# A minibinder at the strand edge of a DUF7878 domain

The starting design was a 67-residue minibinder that laid its single strand alongside a strand of its target, a DUF7878 domain-containing protein, with helices and loops covering the surface nearby.

Target sequence: MEVVLLDIEAELSVRENERVLWREEQFPVAELAYHLALWLQSPAAGHDDFELDSMQAEKGLIRIVDTRGGWRIGSAFAPDFRTSPVTWDSLVAELRQFDRVVREGVTALGIEPAFIPIP

Starting design: QRRSLRELLGPGGNPAFYLDILGYLYISKREFKRIVAPSGLSEEEADRLYARYRELMKESQEEYFRQ

This is the structural model for those sequences.
Amino acid sequence: MEVVLLDIEAELSVRENERVLWREEQFPVAELAYHLALWLQSPAAGHDDFELDSMQAEKGLIRIVDTRGGWRIGSAFAPDFRTSPVTWDSLVAELRQFDRVVREGVTALGIEPAFIPIP
Amino acid sequence: QRRSLRELLGPGGNPAFYLDILGYLYISKREFKRIVAPSGLSEEEADRLYARYRELMKESQEEYFRQ
Repeated sequence: MEVVLLDIEAELSVRENERVLWREEQFPVAELAYHLALWLQSPAAGHDDFELDSMQAEKGLIRIVDTRGGWRIGSAFAPDFRTSPVTWDSLVAELRQFDRVVREGVTALGIEPAFIPIP
Repeated sequence: QRRSLRELLGPGGNPAFYLDILGYLYISKREFKRIVAPSGLSEEEADRLYARYRELMKESQEEYFRQ
């Protein structure tokens, strides 16, 4: 039986140090990892902002934007939620770690993670 | 306090922010029920089966991440 990206869920949290800035239960984390990996592999990486365009979630539920001070993660639906700015290299390192966590979690469920690219 | 799945993978850095998964990954109840629908379970039976399946998903991840 095949499981689709939209059906692998978890509680997603965005945290700075020990402070949780934002969290969402039953979030399609495999879909997010998929789109982030594609973005990181694309010519848009480092140039264009990222906006999650999910089939199940409202557009912009997760955004990654380049501001004057650096890259920040936020949401169109939570204007007070915005991370402190980071360099592109720091952002990429964190996104690759997230992708790895999702791929390992999918593997632990007994599902082949090949549908999620390695960014 | 919910544990981050990232922490179960071992030591990481301490970046300015973390994009964390708290707890574990799960197959959604909706997809689970779609997969088991041919079995003819009542709604209540499917809910009970899903609850047990969630425990298995949790246990599988715990075992996997312990190496």

The binder's backbone from Tyr18 to Ser28 formed hydrogen bonds along the target from Arg15 to Asp7. Binder Leu19, Ile21 and Leu25 faced hydrophobic residues between that stretch and a long target helix, against which the binder's first and third helices also rested.

All complexes here were modelled, and every binding outcome was predicted from them rather than measured. Each round mutated the best binder so far, called the reference, and mutations were carried forward only when the variant ranked higher.

## The strand edge and adjoining loop

Round 1 combined L22E and E31L. Loop residue Leu22 had touched target Glu11 and Ser13, while Glu31, in the second helix, lay near the like-charged target Asp7. Predicted binding was essentially unchanged. Glu22 formed salt bridges with target Arg15 and Arg23, and Leu31 reached target Met1 and Val3. Repulsion between Glu22 and target Glu11 may have offset these gains.

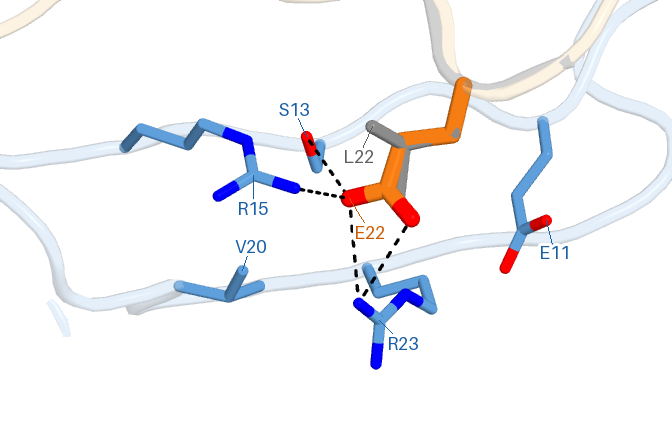
L22E is shown with the old side chain in gray, the new one in orange, and target Glu11, Ser13, Arg15 and Arg23 in blue. Only one of the repeated predictions is pictured each time, with dashes for its possible hydrogen bonds; the description keeps to bonds found in a majority of the models.

Round 2 made L22M beside target Glu11 and Ser13, with Q61M and Y64F in the third helix. Gln61 had touched target Ala108 and Leu109, and Tyr64 had hydrogen-bonded to target Glu104. The variant ranked lower. Met61 kept its neighbours, but Met22 lost Ser13 and Phe64 made no lasting contact, perhaps for want of the anchoring hydroxyl.

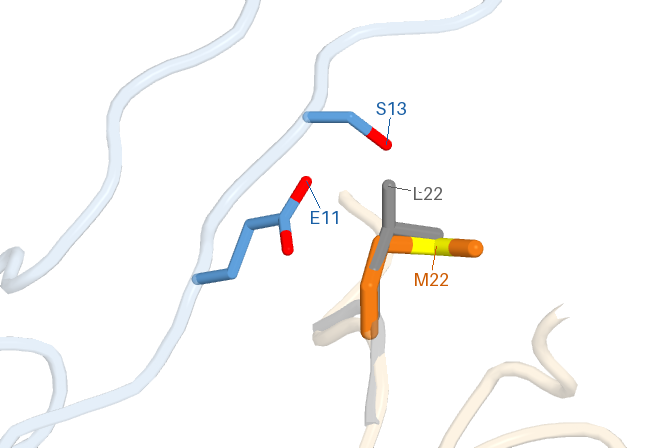
L22M is shown beside target Glu11 and Ser13.

Round 3 paired L25Y with E31D. Leu25 had nestled among target Ile8, Ala10, Gly105 and Val106, and Glu31 had faced target Asp7. The modelled interface deteriorated. Tyr25 hydrogen-bonded to the backbone of target Val101 but lost Val106, while Asp31 retained the charge conflict. The ring may have fitted this hollow less well than leucine.

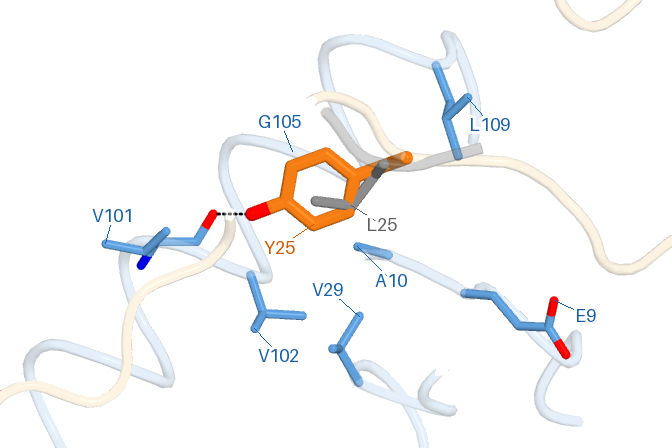
L25Y is shown among target Ala10, Val29, Val101 and Gly105.

Round 4 introduced L19G, L25F and I35V. Leu19 had contacted target Leu12, Glu94 and Phe98, Leu25 had filled its hollow, and Ile35 had touched target Met1. The predicted effect was negative. Phe25 found hydrophobic partners, but Gly19 only grazed the target and Val35 lost contact, so reduced packing was a plausible cause.

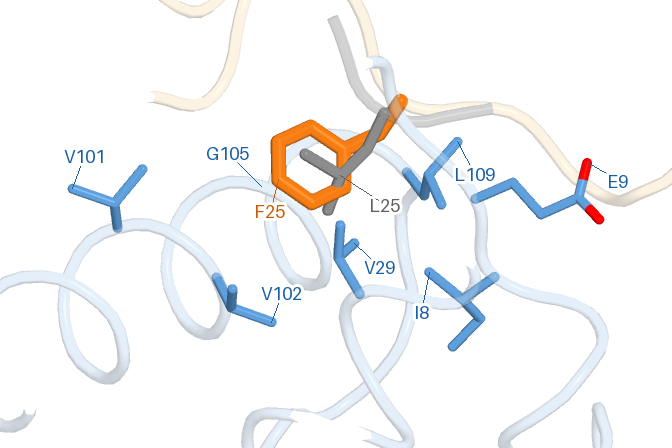
L25F is shown with target Val29, Val102, Gly105 and Leu109.

## Polar contacts along the paired backbones

Round 5 tested R6V, N14H and E31N. Arg6 had formed a salt bridge with target Glu94, Asn14 had no stable partner, and Glu31 had adjoined target Asp7. The variant ranked about level with the reference. Val6 gave up the bridge, while Asn31 shed the repulsion and bonded to the backbone of target Val4, changes that may have cancelled out.

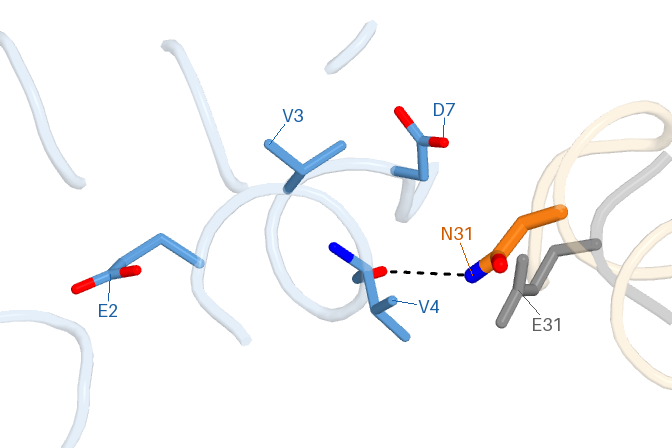
E31N is shown near target Val3, Val4 and Asp7.

Round 6 made S28L and Y64M, replacing side chains that had hydrogen-bonded to target Asp7 and Glu104, respectively. Predicted binding was greatly reduced, and the binder could not be placed reliably. Losing both hydroxyls may have mattered, but there were no dependable contacts to inspect.

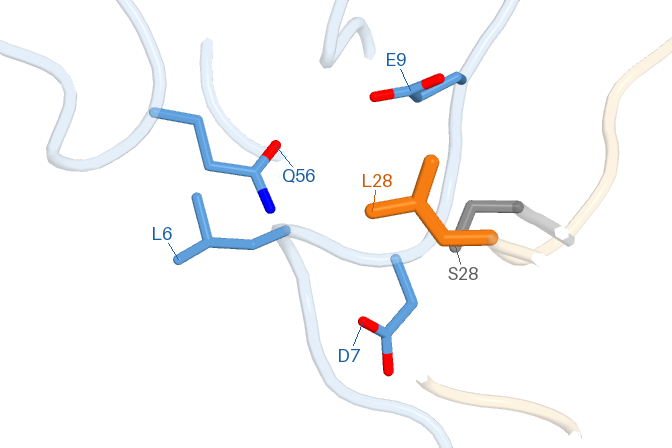
S28L is shown beside target Leu6, Asp7 and Glu9.

Round 7 combined D20Q, I21R and R30S. Asp20 and Arg30 had formed salt bridges with target Arg15 and Asp7, and Ile21 had rested against target Val29 and Phe98. The variant ranked far lower, and its position on the target was uncertain. Putting a charge into a hydrophobic site while removing those bridges was probably costly.

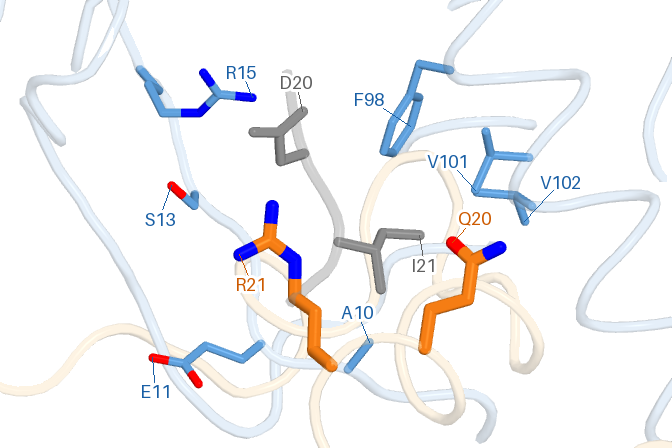
I21R and D20Q are overlaid on the earlier design's pose, near target Ser13, Arg15 and Phe98.

Round 8 placed L22N and Y24N in the loop. Leu22 had lain across target Glu11 and Ser13, whereas Tyr24 had only brushed target Glu9 and Ala10. The predicted effect was strongly negative. Asn22 kept the backbone pairing and hydrogen-bonded to Ser13, though binder Tyr64 lost its bond to target Glu104. These contacts did not explain so large a drop.

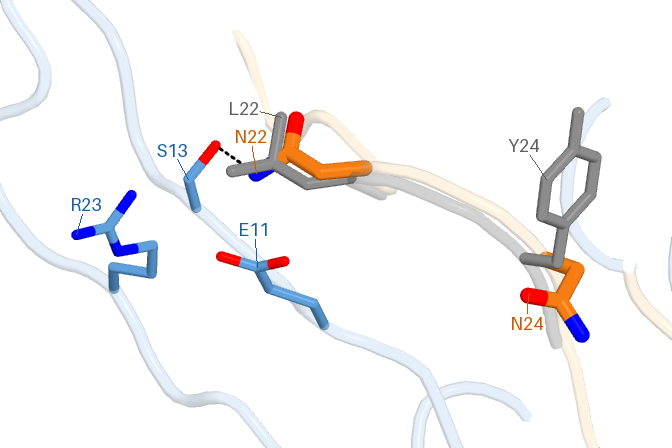
L22N and Y24N are shown with target Glu11, Ser13 and Arg23.

## The central segment and the third helix

Round 9 brought together L19M, Y26R and F65L. Leu19 had touched target Leu12 and Phe98, Tyr26 had paired with the backbone of target Glu9, and Phe65 had leaned on target Glu104. The set was predicted to weaken binding. Met19 traded Leu12 for target Ile73, Arg26 reached the backbone of target Glu25, and Leu65 shifted to target Ala108. Binder Tyr64 lost its hydrogen bond, suggesting a less settled third helix.

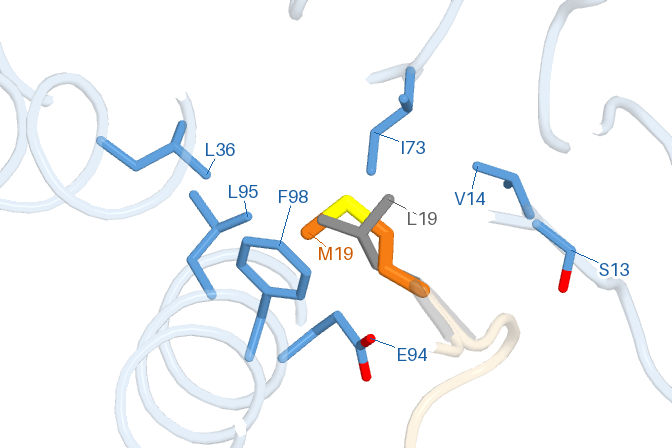
L19M is shown among target Ile73, Glu94 and Phe98.

Round 10 tried S28R, where serine had contacted target Asp7 and Glu9, and F65S, where the ring had met target Glu104. Predicted binding was reduced. Arg28 gained a salt bridge to Asp7 as binder Arg30 lost its own, and Ser65 had no lasting partner. The exchange of bridges apparently did not repay the lost packing.

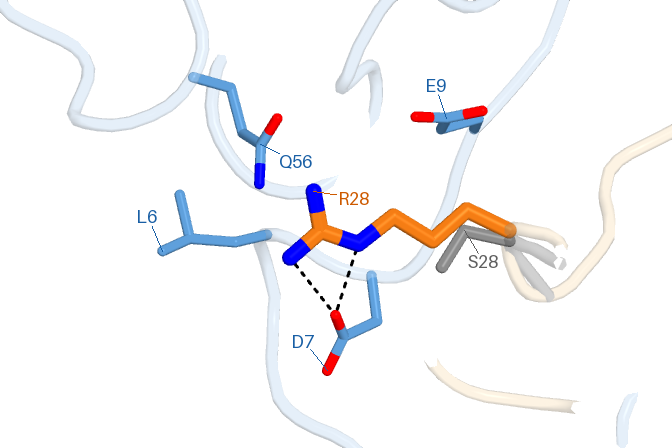
S28R is shown with target Asp7, Glu9 and Gln56.

Round 11 joined L25Y with Q61D and F65V, at positions that had touched target Gly105, Ala108 and Glu104, respectively. The modelled interface deteriorated sharply. Tyr25 sat much as in round 3, but Asp61 and Val65 disengaged, and binder Met57 lost target Leu109. A loosened third helix probably contributed.

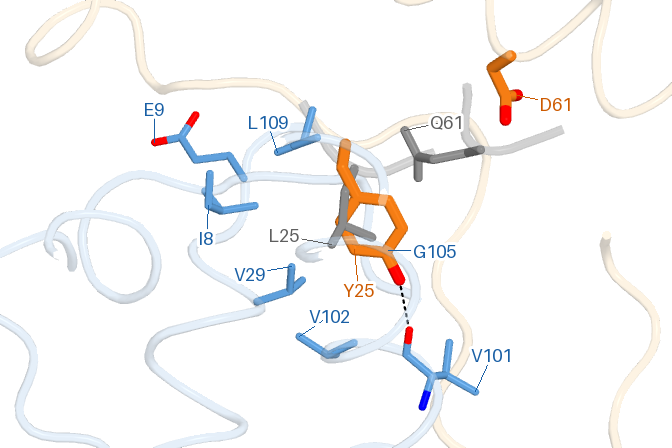
L25Y and Q61D are shown with target Val29, Val101, Gly105 and Leu109.

Round 12 made P15D and S60E, at residues that had only skimmed target Glu94 and Ala108. The predicted effect was roughly neutral. Asp15 grazed target Asn17 and Glu60 found no stable partner, consistent with tolerant positions at the rim.

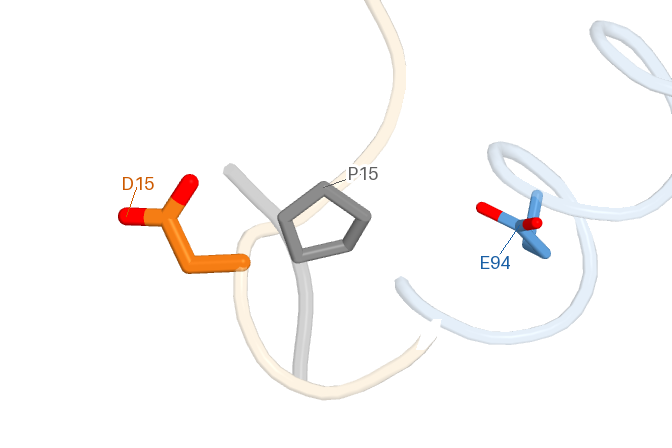
P15D is shown near target Glu94.

## Both faces of the strand and its flanking loops

Round 13 paired L19Y with D20Q. Leu19 had contacted target Leu12, Glu94 and Phe98, and Asp20 had formed a salt bridge with target Arg15. Predicted binding fell steeply. Tyr19 reached deep among target Leu32, Ile62 and Leu95, while Gln20 replaced the bridge with a hydrogen bond. Burying a hydroxyl and losing a charge pair may have outweighed the added contacts.

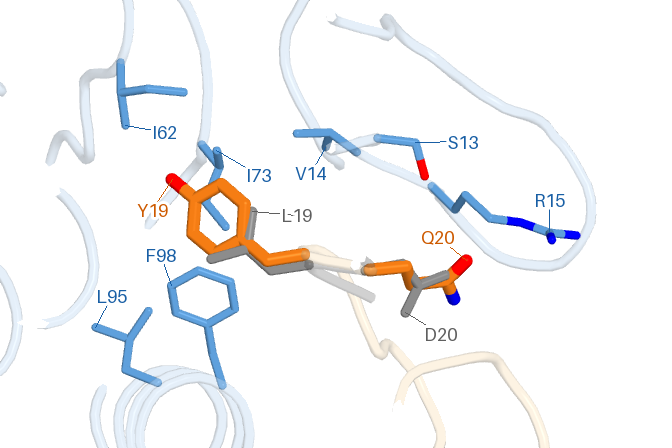
L19Y and D20Q are shown with target Arg15, Ile62, Leu95 and Phe98.

Round 14 introduced F17E, L19S and I35F. Phe17 had covered a patch including target Ile73, Val86 and Leu91, Leu19 had met target Phe98, and Ile35 had touched target Met1. The variant ranked far lower, with no trustworthy placement. Making both strand positions polar likely left that hydrophobic surface poorly matched.

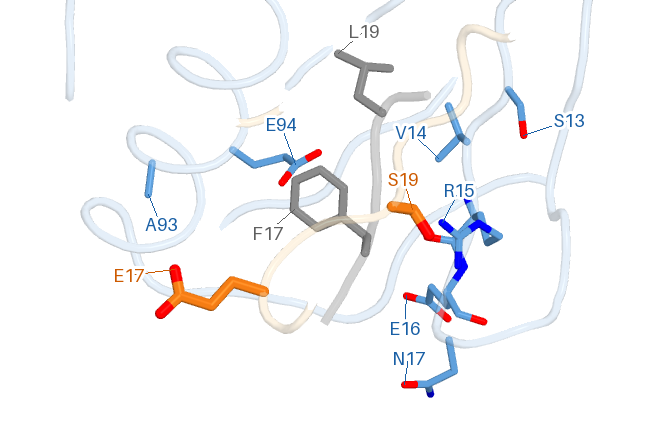
L19S and F17E are overlaid on the earlier design's pose, beside target Val14, Arg15 and Glu94.

Round 15 combined G10F, A16G and L22E. Gly10 had lacked a stable partner, Ala16 had lightly touched the target around Asn17, and Leu22 had contacted target Glu11 and Ser13. Predicted binding improved, and this variant became the reference. Phe10 lay against target Gln97, Arg100 and Val101, Gly16 paired with the backbone of Asn17, and Glu22 bridged to target Arg15 and Arg23. Since L22E had brought no net gain alongside E31L, the added packing and longer pairing probably helped, though neither was tested alone.

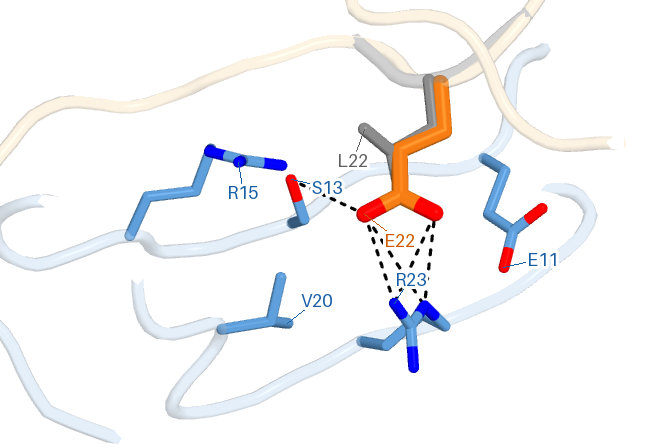
L22E is shown among target Glu11, Ser13, Arg15 and Arg23.

Round 16 applied F10L, E22Q and Y26R to the new reference. Phe10 had covered the target helix, Glu22 had engaged both target arginines, and Tyr26 had paired with target Glu9. The set was predicted to weaken binding greatly. Leu10 retained only target Gln97, and Gln22 only its backbone bond. These losses likely outweighed the bond Arg26 made to the backbone of target Glu25.

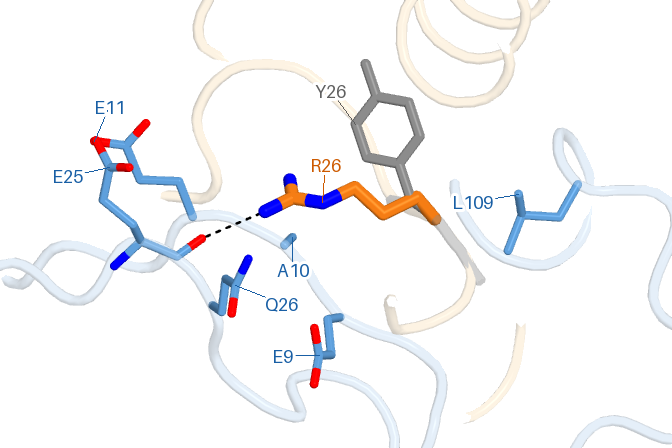
Y26R is shown near target Glu9, Ala10 and Glu25.

Round 17 tested D20Y and L25N. Asp20 had bridged to target Arg15, and Leu25 had sat among target Ile8, Val29, Val106 and Leu109. The predicted effect was strongly negative, and no reliable arrangement emerged. Losing the bridge while putting an amide in a hydrophobic hollow was a plausible explanation.

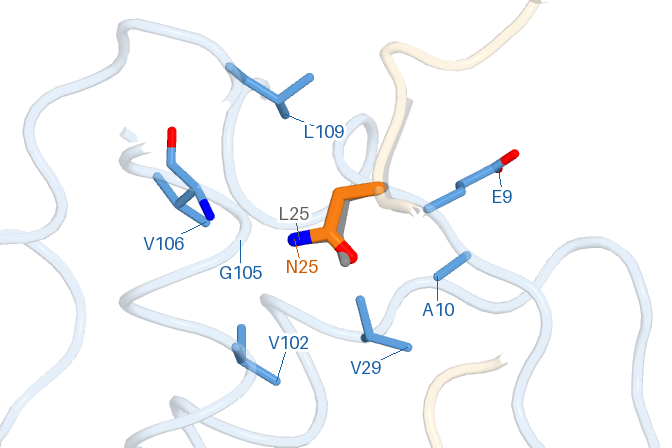
L25N is shown among target Ala10, Val29, Val106 and Leu109.

Round 18 made F17A and E31L. Phe17 had touched target Ile73, Thr83, Val86 and Leu91, and Glu31 had still faced target Asp7. The variant ranked higher and became the reference. Ala17 kept only Thr83, binder Leu19 gained target Leu95, and Leu31 met target Met1 and Val3 without the charge conflict. Relieved repulsion and a resettled strand may both have helped, although E31L had produced no net gain in round 1.

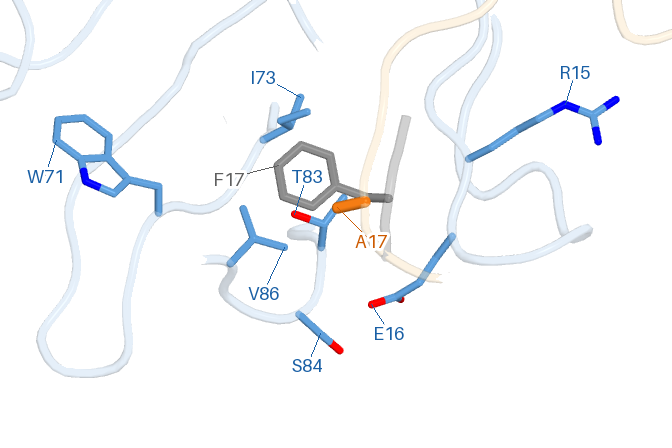
F17A is shown beside target Ile73, Thr83 and Val86.

Round 19 paired R2F with L19F. Arg2 had formed a salt bridge with target Glu11, and Leu19 had fitted against target Ile73, Leu95 and Phe98. The modelled interface deteriorated. Phe2 lost contact, and although Phe19 reached further into the target's core, binder Gly16 lost its backbone bond to target Asn17. The larger ring may have displaced the strand.

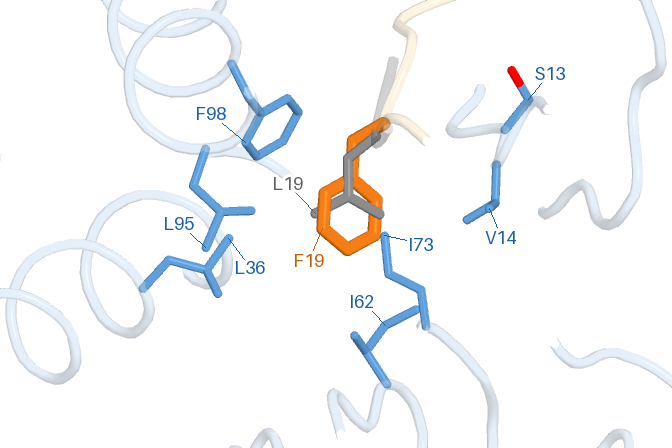
L19F is shown among target Leu36, Ile62, Ile73, Leu95 and Phe98.

## The whole interface

The best design came from round 18. It carried G10F, A16G, F17A, L22E and E31L, ranked far higher than the start, and had a confidently modelled interface.

Final design: QRRSLRELLFPGGNPGAYLDIEGYLYISKRLFKRIVAPSGLSEEEADRLYARYRELMKESQEEYFRQ

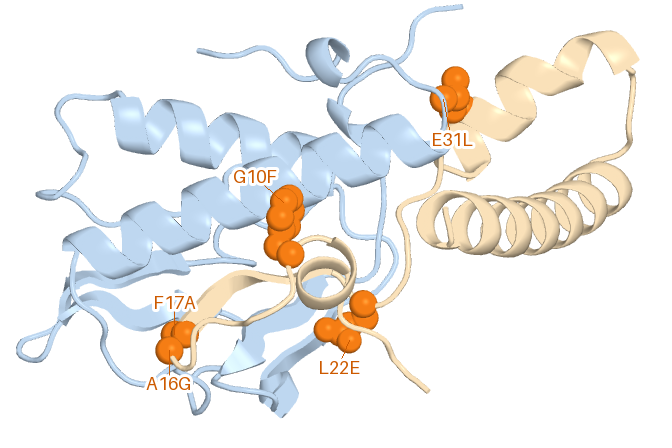
The final complex is shown with the target in pale blue, the binder in pale orange, and side chains that differ from the start as orange spheres.

Because mutations always came in groups, preferences at single positions remained inferences. The predictions favored a binder whose backbone paired along the target from Asp7 to Asn17, anchored by medium-sized aliphatic side chains at binder positions 19, 21 and 25. They favored acids at 20 and 22 facing target Arg15, with Ser28 and Arg30 meeting target Asp7. At the margins, they favored an aromatic residue at 10, glycine at 16 and leucine at 31, while position 17 needed no large ring.

The predictions disfavored aromatic, polar or very small replacements for the aliphatic anchors, removal of the binder's acids near target Arg15, and loss of Tyr64 or Phe65 from the third helix. At binder positions 19 and 25, they preferred designs that kept leucine, even when a larger side chain touched more of the target.